Scientist: The target is small ribosomal subunit protein uS9, from bacteria: MAAVVEEALGTGRRKTSVARVRVRAGSGKITINSRELDEFFRVPQDRNAVLAPLDHCEVRENVDVIIRVHGGGTTGQAGACMQGIARALMKHDSDLEPKLRERNFLSRDSRMKERKKPGLHGARRGTQFSKR

The starting binder is an antibody Fv: VH: DVQLQESGPSLVKPSQTLSLTCSVTGDSITDGYWSWIRKFPGNRLEYMGYVSYDGSTLYNPSLKSRISITRDTSKNQYYLDLNSVTTEDTATYYCANRALEYWGQGTLVTVSA VL: DIVLTQSPATLSVTPGNSVSLSCRASQSVGLRLHWYQQKSHESPRLLIKYARILASGIPSRFRGRGRGTRFRLSINSVETEDFGMYFCQQSKSKLYTFGGGTKLEIK

Structure prediction before any mutation:
Amino acid sequence: MAAVVEEALGTGRRKTSVARVRVRAGSGKITINSRELDEFFRVPQDRNAVLAPLDHCEVRENVDVIIRVHGGGTTGQAGACMQGIARALMKHDSDLEPKLRERNFLSRDSRMKERKKPGLHGARRGTQFSKR
Amino acid sequence: DVQLQESGPSLVKPSQTLSLTCSVTGDSITDGYWSWIRKFPGNRLEYMGYVSYDGSTLYNPSLKSRISITRDTSKNQYYLDLNSVTTEDTATYYCANRALEYWGQGTLVTVSA
Amino acid sequence: DIVLTQSPATLSVTPGNSVSLSCRASQSVGLRLHWYQQKSHESPRLLIKYARILASGIPSRFRGRGRGTRFRLSINSVETEDFGMYFCQQSKSKLYTFGGGTKLEIK
């Protein structure tokens, strides 16, 4: 059954990037590590990835999104944010689940990222992984 | 603490342009979406439109040929212009955020000869 | 446009009694229906978000329920400060619309 909660949390991951996302009923504000969206993600492709779940669900102007993201490069961070937003949105408003599944925002898209296999070795970038 | 405050003339003559300013403190208009609403005599509320963080707008179709919502990010202000007013535009005008959670105090604008 | 119809137009109540106000939408708005109180000479005050969520600082005697096209606002044990106008508003459409209001007055 349909439910809306004021605030919901979602975690997204892409490669070594982790995004902790908080979604609230709000007025279309987006903050990433205390910066505005355009300030944090300067590449349009990355910004569009972050906005994609919000735009597809048609809730862009109706929620505030607060993100803490770390690890990896900006493209990986944008993917992590996208997944985290989708997961938070579903918890925020369960009626959004069909739309979120329509574009595979809630699950991995094998065409959009590498398989998680032993062949990736977990090659280590030690200093970045040890920093939180 | 977000605060919004309307300012502008309280009396406008028919056929003129009604111009109002919303001053925002405690938040930046370069983020989010920012609204104008009016309340007619008789308690009817009408959403007039918004300006967004990137300057894009939404206007109520009933006002589209007459309404303009603009902003000045250096002053953290946004503006309502309503052209060619008639006595039917007499109302209390409010600015508010998109969620309609924070409202200005409202300003009564009377359109009268 | 999504039309919101509020009933009754006026509701008279003795303080201490409970009341329920109605809002009907011309098409489904899901849970995207919000309630406001407006007292004389004040700006609207958000009471209920998304049909059922109590806004910050709003007393627990206020309660919202409903989804789709039929919504109610309940006030348990009305207090003297509760008298005034009540409006519903939908945010399903980019163009927000408001109900015509219910005046809550002392009986």
């Amino acid at each position: 059954m349909a439910a809306v909660v004021e605030e919901a949390l979602g975690t997204g991951r892409r490669k070594t990037s982790v995004a902790r996302v908080r979604v609230r009923a709000g007025s279309g504000k987006i903050t990433i590590n205390s910066r505005e969206l355009d300030e944090f993600f300067r590449v349009p492709q990355d910004r569009n990835a972050v906005l994609a779940p919000l735009d597809h669900c048609e809730v862009r102007e109706n929620v505030d999104v607060i993100i803490r993201v770390h690890g990896g490069g900006t493209t990986g961070q944008a993917g992590a944010c996208m997944q985290g937003i989708a997961r938070a949105l579903m918890k925020h408003d369960s009626d959004l689940e069909p739309k979120l599944r329509e574009r595979n925002f809630l699950s991995r898209d094998s065409r959009m990222k590498e398989r998680k296999k032993p062949g990736l070795h977990g090659a280590r970038r030690g200093t970045q992984f040890s920093k939180r | 603490d977000v605060q919004l405050q309307e300012s502008g003339p309280s009396l406008v003559k028919p056929s003129q342009t009604l111009s109002l300013t919303c001053s925002v403190t405690g938040d930046s208009i370069t983020d989010g979406y920012w609204s104008w609403i009016r309340k007619f005599p008789g308690n009817r509320l009408e959403y007039m439109g918004y300006v967004s963080y990137d300057g894009s707008t939404l206007y109520n179709p009933s006002l589209k040929s007459r309404i303009s919502i603009t902003r000045d990010t250096s002053k953290n202000q946004y503006y309502l212009d309503l052209n060619s007013v008639t006595t039917e535009d007499t109302a209390t005008y409010y600015c508010a955020n998109r969620a309609l959670e924070y409202w200005g105090q409202g300003t009564l604008v009377t359109v009268s000869a | 446009d999504i039309v919101l119809t509020q009933s009754p137009a006026t509701l008279s109540v003795t303080p201490g009694n409970s009341v329920s106000l109605s809002c009907r939408a011309s098409q489904s708005v899901g849970l995207r229906l919000h309630w406001y109180q407006q007292k004389s000479h004040e700006s609207p005050r958000l009471l209920i978000k998304y049909a059922r969520i109590l806004a910050s600082g709003i007393p627990s005697r206020f309660r919202g329920r409903g989804r789709g096209t039929r919504f109610r606002l309940s006030i348990n044990s009305v207090e003297t400060e509760d008298f005034g106008m009540y409006f519903c508003q939908q945010s399903k459409s980019k163009l927000y619309t408001f109900g015509g209001g219910t005046k809550l007055e002392i009986k």

Where does it sit?

Colleague: Its heavy chain (HC) faces the target's Gly26 to Ile30 stretch, Glu36, Arg60 and Glu61. Its light chain (LC) lies against the N-terminal residues and Asp93. Numbering is sequential along each chain. All structures and binding outcomes here are computed predictions, not measurements.

Scientist: HC Asp31, in CDR-H1, forms a salt bridge with the target's Lys29 and lies near Glu36. Is binding lost with aspartate 31 to asparagine?

Colleague: No, predicted binding improves, making this the running best. Asn31 packs against Lys29 and Glu36 and keeps a hydrogen bond to the Ile30 backbone. Removing repulsion from Glu36 probably outweighs losing the bridge.

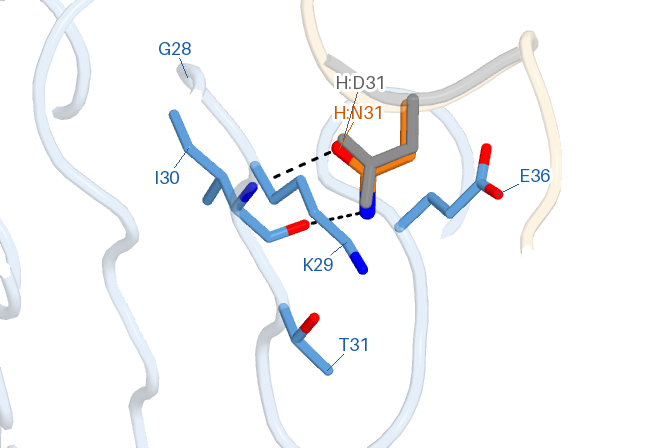
HC aspartate 31 to asparagine near Lys29, Ile30 and Glu36, with the old side chain gray, the new one orange and target residues blue. Dashes in these pictures mark polar contacts in a single prediction; some don't hold up in repeat predictions, and the text doesn't count them.

Scientist: HC Asn97, in CDR-H3, hydrogen-bonds to the target's Ser27. Could asparagine 97 to aspartate weaken the interaction?

Colleague: Unlikely; it is predicted to strengthen it, and is carried forward. Asp97 keeps that bond. HC Arg98 gains a backbone hydrogen bond to Ser27 and a salt bridge with Glu61, though HC Tyr50 loses its bond to Glu61. The loop may be better seated.

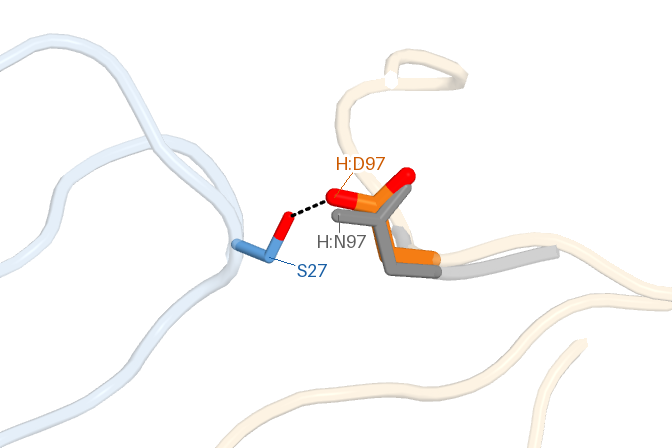
HC asparagine 97 to aspartate beside the target's Ser27.

Scientist: HC Tyr33 packs against the target's Gly28, Arg60 and Glu61, its backbone bonding to Ser27. LC Arg32 pairs with Asp93. Do HC tyrosine 33 to asparagine and LC arginine 32 to tyrosine bind tighter or looser than the running best?

Colleague: Far looser, by prediction, with no reliable pose. Losing either the ring or the salt bridge could be responsible.

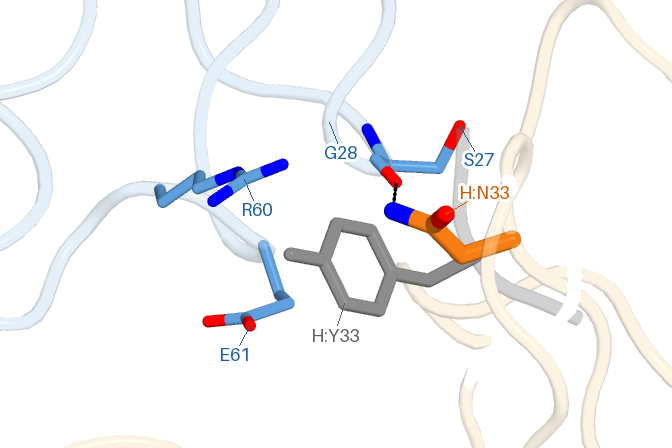
HC tyrosine 33 to asparagine by the target's Ser27, Gly28, Arg60 and Glu61.

Scientist: LC Ile53 rests on the target's Val4, Val5 and Glu6. Good or bad for binding: LC isoleucine 53 to leucine with HC tyrosine 33 to leucine?

Colleague: Very bad, the model suggests, and the binder has no dependable placement. Leucine may be a poor substitute for the broad ring, but the pair hides each mutation's effect.

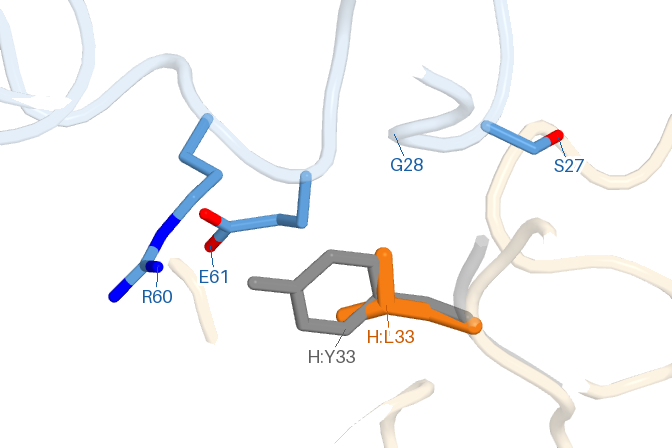
HC tyrosine 33 to leucine, overlaid on the earlier pose, near the target's Arg60 and Glu61.

Scientist: HC Tyr50, in CDR-H2, only grazes the target's Glu61. Describe the change in predicted affinity from tyrosine 50 to lysine.

Colleague: It falls sharply, leaving no credible pose. So faint a contact doesn't explain that; perhaps the ring supports neighbouring loops.

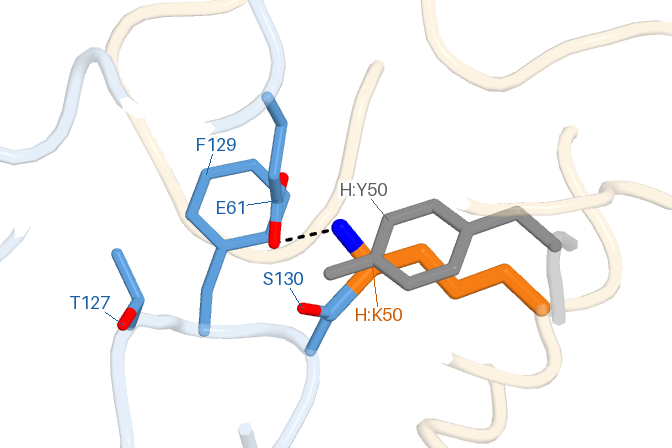
HC tyrosine 50 to lysine with the target's Glu61, Thr127, Phe129 and Ser130.

Scientist: HC Ala99 sits against the target's Gly26, and its backbone hydrogen-bonds to Ser27. Is binding lost with alanine 99 to threonine?

Colleague: Yes, predicted binding declines steeply, and the pose is uncertain. A branched side chain probably cannot fit so near the target's backbone.

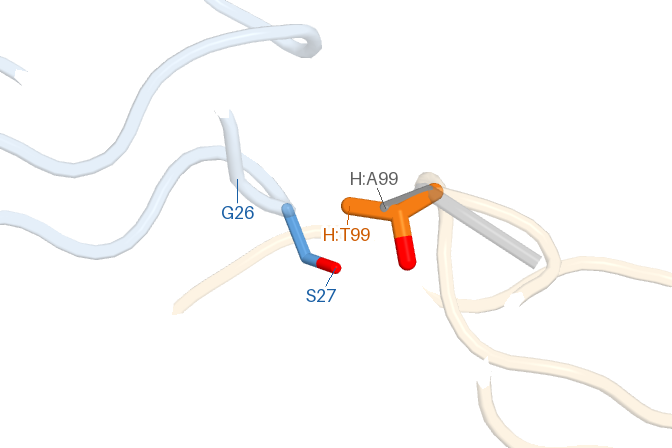
HC alanine 99 to threonine beside the target's Gly26 and Ser27.

Scientist: At that same contact, could HC alanine 99 to histidine weaken the interaction?

Colleague: Yes, it is expected to weaken it greatly, again without a trustworthy pose. Both replacements are larger than alanine, which suggests a lack of room.

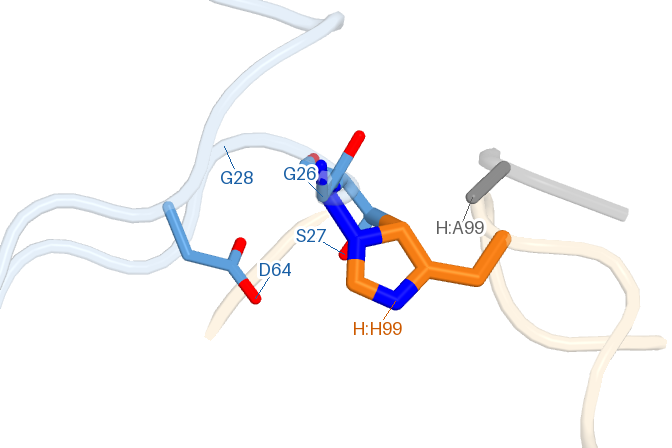
HC alanine 99 to histidine near the target's Gly26, Ser27 and Gly28.

Scientist: LC Tyr50, in CDR-L2, packs against the target's Val4 and Ala25. Tighter or looser with tyrosine 50 to phenylalanine?

Colleague: Looser, the prediction says, although Phe50 keeps both contacts. The hydroxyl reaches the Asn62 backbone in the starting design, but that bond is absent in the running best, so it is only a tentative explanation.

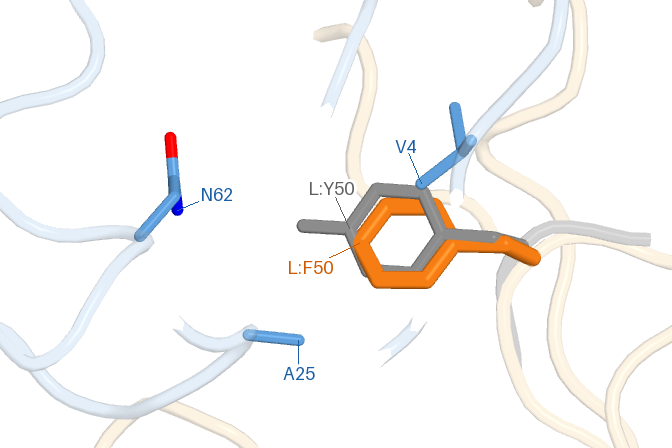
LC tyrosine 50 to phenylalanine among the target's Val4, Ala25 and Asn62.

Scientist: LC Arg32 and framework residue Lys49 form salt bridges with the target's Asp93 and Glu6, respectively. Good or bad: arginine 32 to phenylalanine with lysine 49 to tyrosine?

Colleague: Very bad for predicted binding. The rings only brush the target, the pose shifts, and LC Leu31 leaves Ala3. Charge pairing probably anchors this side, though the two bridges cannot be weighed separately.

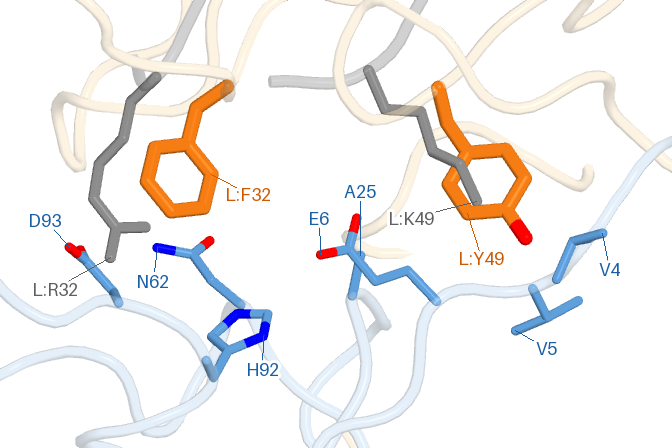
LC arginine 32 to phenylalanine and lysine 49 to tyrosine, with the target's Glu6, Ala25 and Asp93.

Scientist: HC Ser28 has just a glancing contact with the target's Glu36. What does serine 28 to asparagine do to predicted affinity?

Colleague: It holds steady. Asn28 is equally peripheral, so the running best keeps serine.

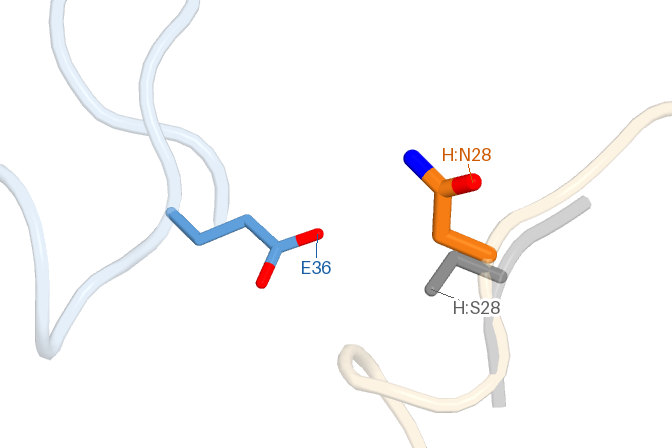
HC serine 28 to asparagine near the target's Glu36.

Scientist: HC Gly32 skims the target's Ser27 to Lys29. Is binding lost with glycine 32 to arginine plus HC serine 28 to threonine?

Colleague: Yes, modelled binding declines. Thr28 hydrogen-bonds to Glu36, while Arg32 bonds to Ser27 and pairs with Asp64. However, Arg32 also nears the positive Lys29, and HC Asn31 trades its Ile30 bond for a backbone bond with Lys29. Repulsion or loop rearrangement may outweigh the added contacts.

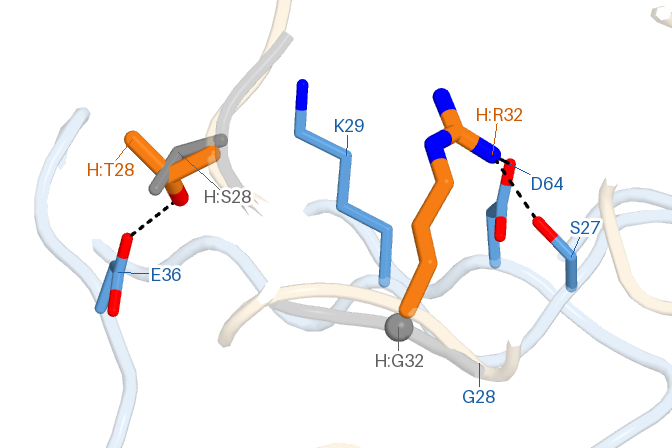
HC glycine 32 to arginine and serine 28 to threonine, with the target's Ser27, Lys29, Glu36 and Asp64.

Scientist: HC Thr30 hydrogen-bonds to the target's Glu36. Could threonine 30 to serine weaken the interaction?

Colleague: Unlikely; predicted binding stays similar. Serine makes the same bond, so the methyl group seems dispensable. The running best retains threonine.

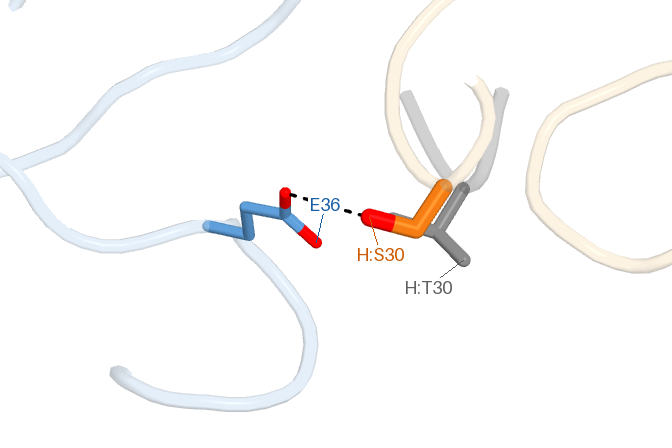
HC threonine 30 to serine beside the target's Glu36.

Scientist: HC Arg98 touches the target's Ser27 and pairs with Glu61. Tighter or looser with arginine 98 to leucine?

Colleague: Much looser in the model, which finds no convincing pose. Leucine offers neither arginine's reach nor its charge, and this polar patch probably needs one or both.

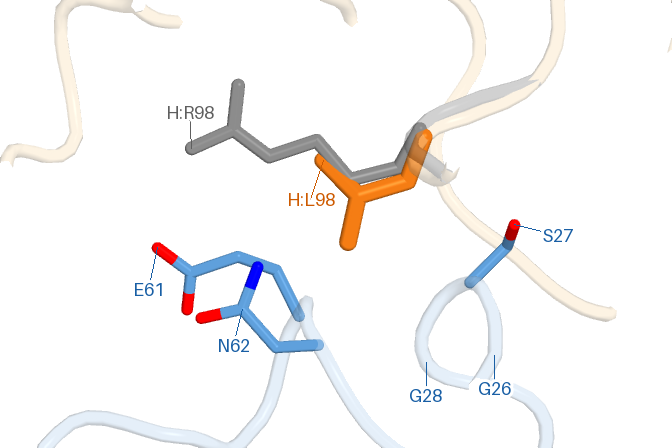
HC arginine 98 to leucine, overlaid on the earlier pose, near the target's Ser27 and Glu61.

Scientist: Back to HC Tyr33, against the target's Gly28, Arg60 and Glu61. Good or bad: tyrosine 33 to aspartate alone?

Colleague: Very bad, as predicted binding drops and the pose becomes unreliable. Aspartate puts negative charge near Glu61, but the missing ring is what all the replacements so far share.

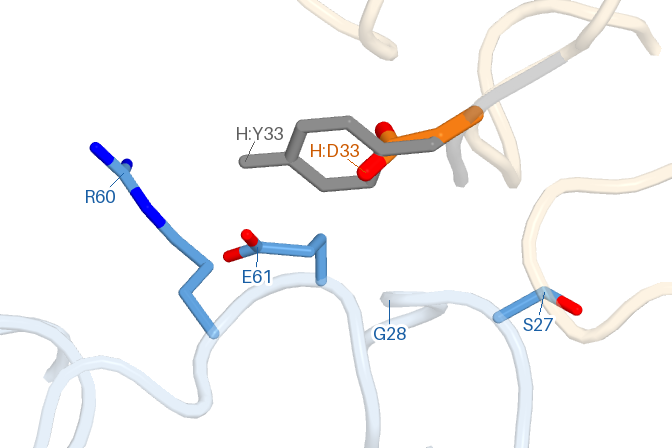
HC tyrosine 33 to aspartate, overlaid on the earlier pose, near the target's Gly28, Arg60 and Glu61.

Scientist: LC Leu31, in CDR-L1, packs against the target's Ala3 and Val4, and LC Ile53 against Val4 to Glu6. Describe the change in predicted affinity from leucine 31 to lysine with isoleucine 53 to leucine.

Colleague: It rises, and both mutations join the running best. Lys31 still touches Val4, hydrogen-bonds to the Ala2 backbone and forms salt bridges with Asp93 and Asp95. Leu53 touches Val4 and Glu6. Lysine suits that acidic patch, though either mutation could contribute.

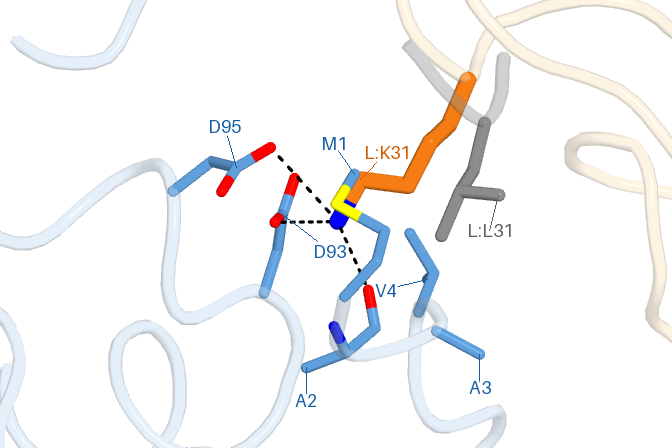
LC leucine 31 to lysine near the target's Ala2, Val4, Asp93 and Asp95.

Scientist: With LC Lys31 reaching both of those aspartates, is binding lost with lysine 31 to tryptophan?

Colleague: No, it is predicted to be preserved. Trp31 lies across the target's Ala2, Ala3 and Val4, LC Tyr50 bonds to the Asn62 backbone, and LC Leu53 touches Val5. These contacts apparently compensate for the lost bridges. The running best keeps lysine.

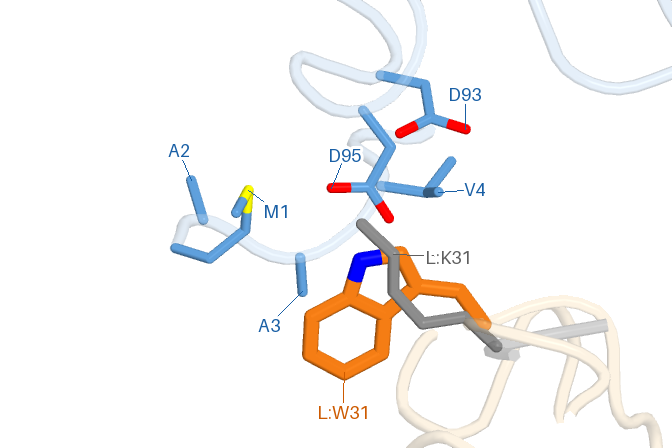
LC lysine 31 to tryptophan with the target's Ala2, Ala3, Val4, Asp93 and Asp95.

Scientist: HC Tyr33 still covers the target's Gly28, Arg60 and Glu61, and LC Lys31 pairs with the aspartates. Could HC tyrosine 33 to arginine with LC lysine 31 to leucine weaken the interaction?

Colleague: Yes, predicted binding is far weaker, with no settled pose. Earlier designs dock with Leu31, so I suspect the lost ring, but this pair doesn't isolate it.

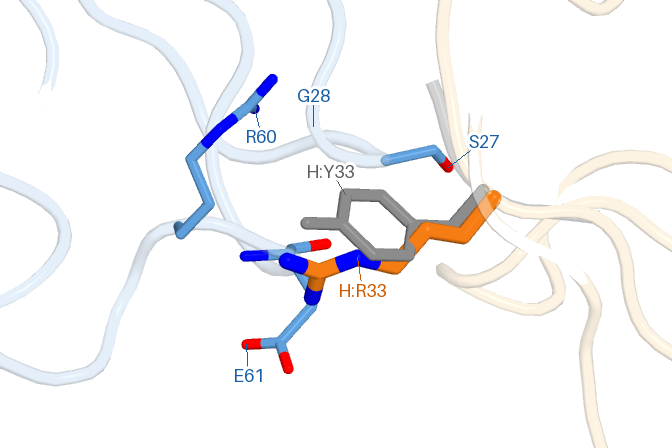
HC tyrosine 33 to arginine, overlaid on the earlier pose, near the target's Arg60 and Glu61.

Scientist: Which design is best overall?

Colleague: The one with HC Asn31 and Asp97 and LC Lys31 and Leu53. It is predicted to bind far better than the start, with a confidently modelled interface: VH: DVQLQESGPSLVKPSQTLSLTCSVTGDSITNGYWSWIRKFPGNRLEYMGYVSYDGSTLYNPSLKSRISITRDTSKNQYYLDLNSVTTEDTATYYCADRALEYWGQGTLVTVSA VL: DIVLTQSPATLSVTPGNSVSLSCRASQSVGKRLHWYQQKSHESPRLLIKYARLLASGIPSRFRGRGRGTRFRLSINSVETEDFGMYFCQQSKSKLYTFGGGTKLEIK

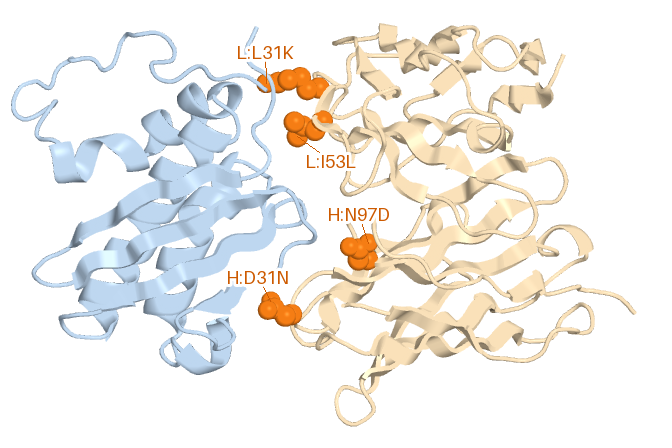
The final complex, with the target pale blue, the binder pale orange and side chains that differ from the start as orange spheres.

Scientist: What does this target want from a binder?

Colleague: Around the target's Gly26 to Gly28, Arg60 and Glu61, the predictions favor a close fit from the HC: tyrosine at 33, aspartate at 97, arginine at 98 and a small alanine at 99. Near Glu36, they favor neutral asparagine at HC 31 and accept either hydroxyl side chain at HC 30.

On the LC, they favor positive residues at 32 and 49, facing Asp93 and Glu6, and an aliphatic residue at 53 against Val4. LC 31 can use either lysine's charge or tryptophan's packing. Both chains do best keeping Tyr50.

They argue against enlarging HC 99, giving up the ring at HC 33, making HC 98 hydrophobic or replacing both those LC charges with aromatics. Be wary, too, of additions that bring like charges together, even when they add contacts.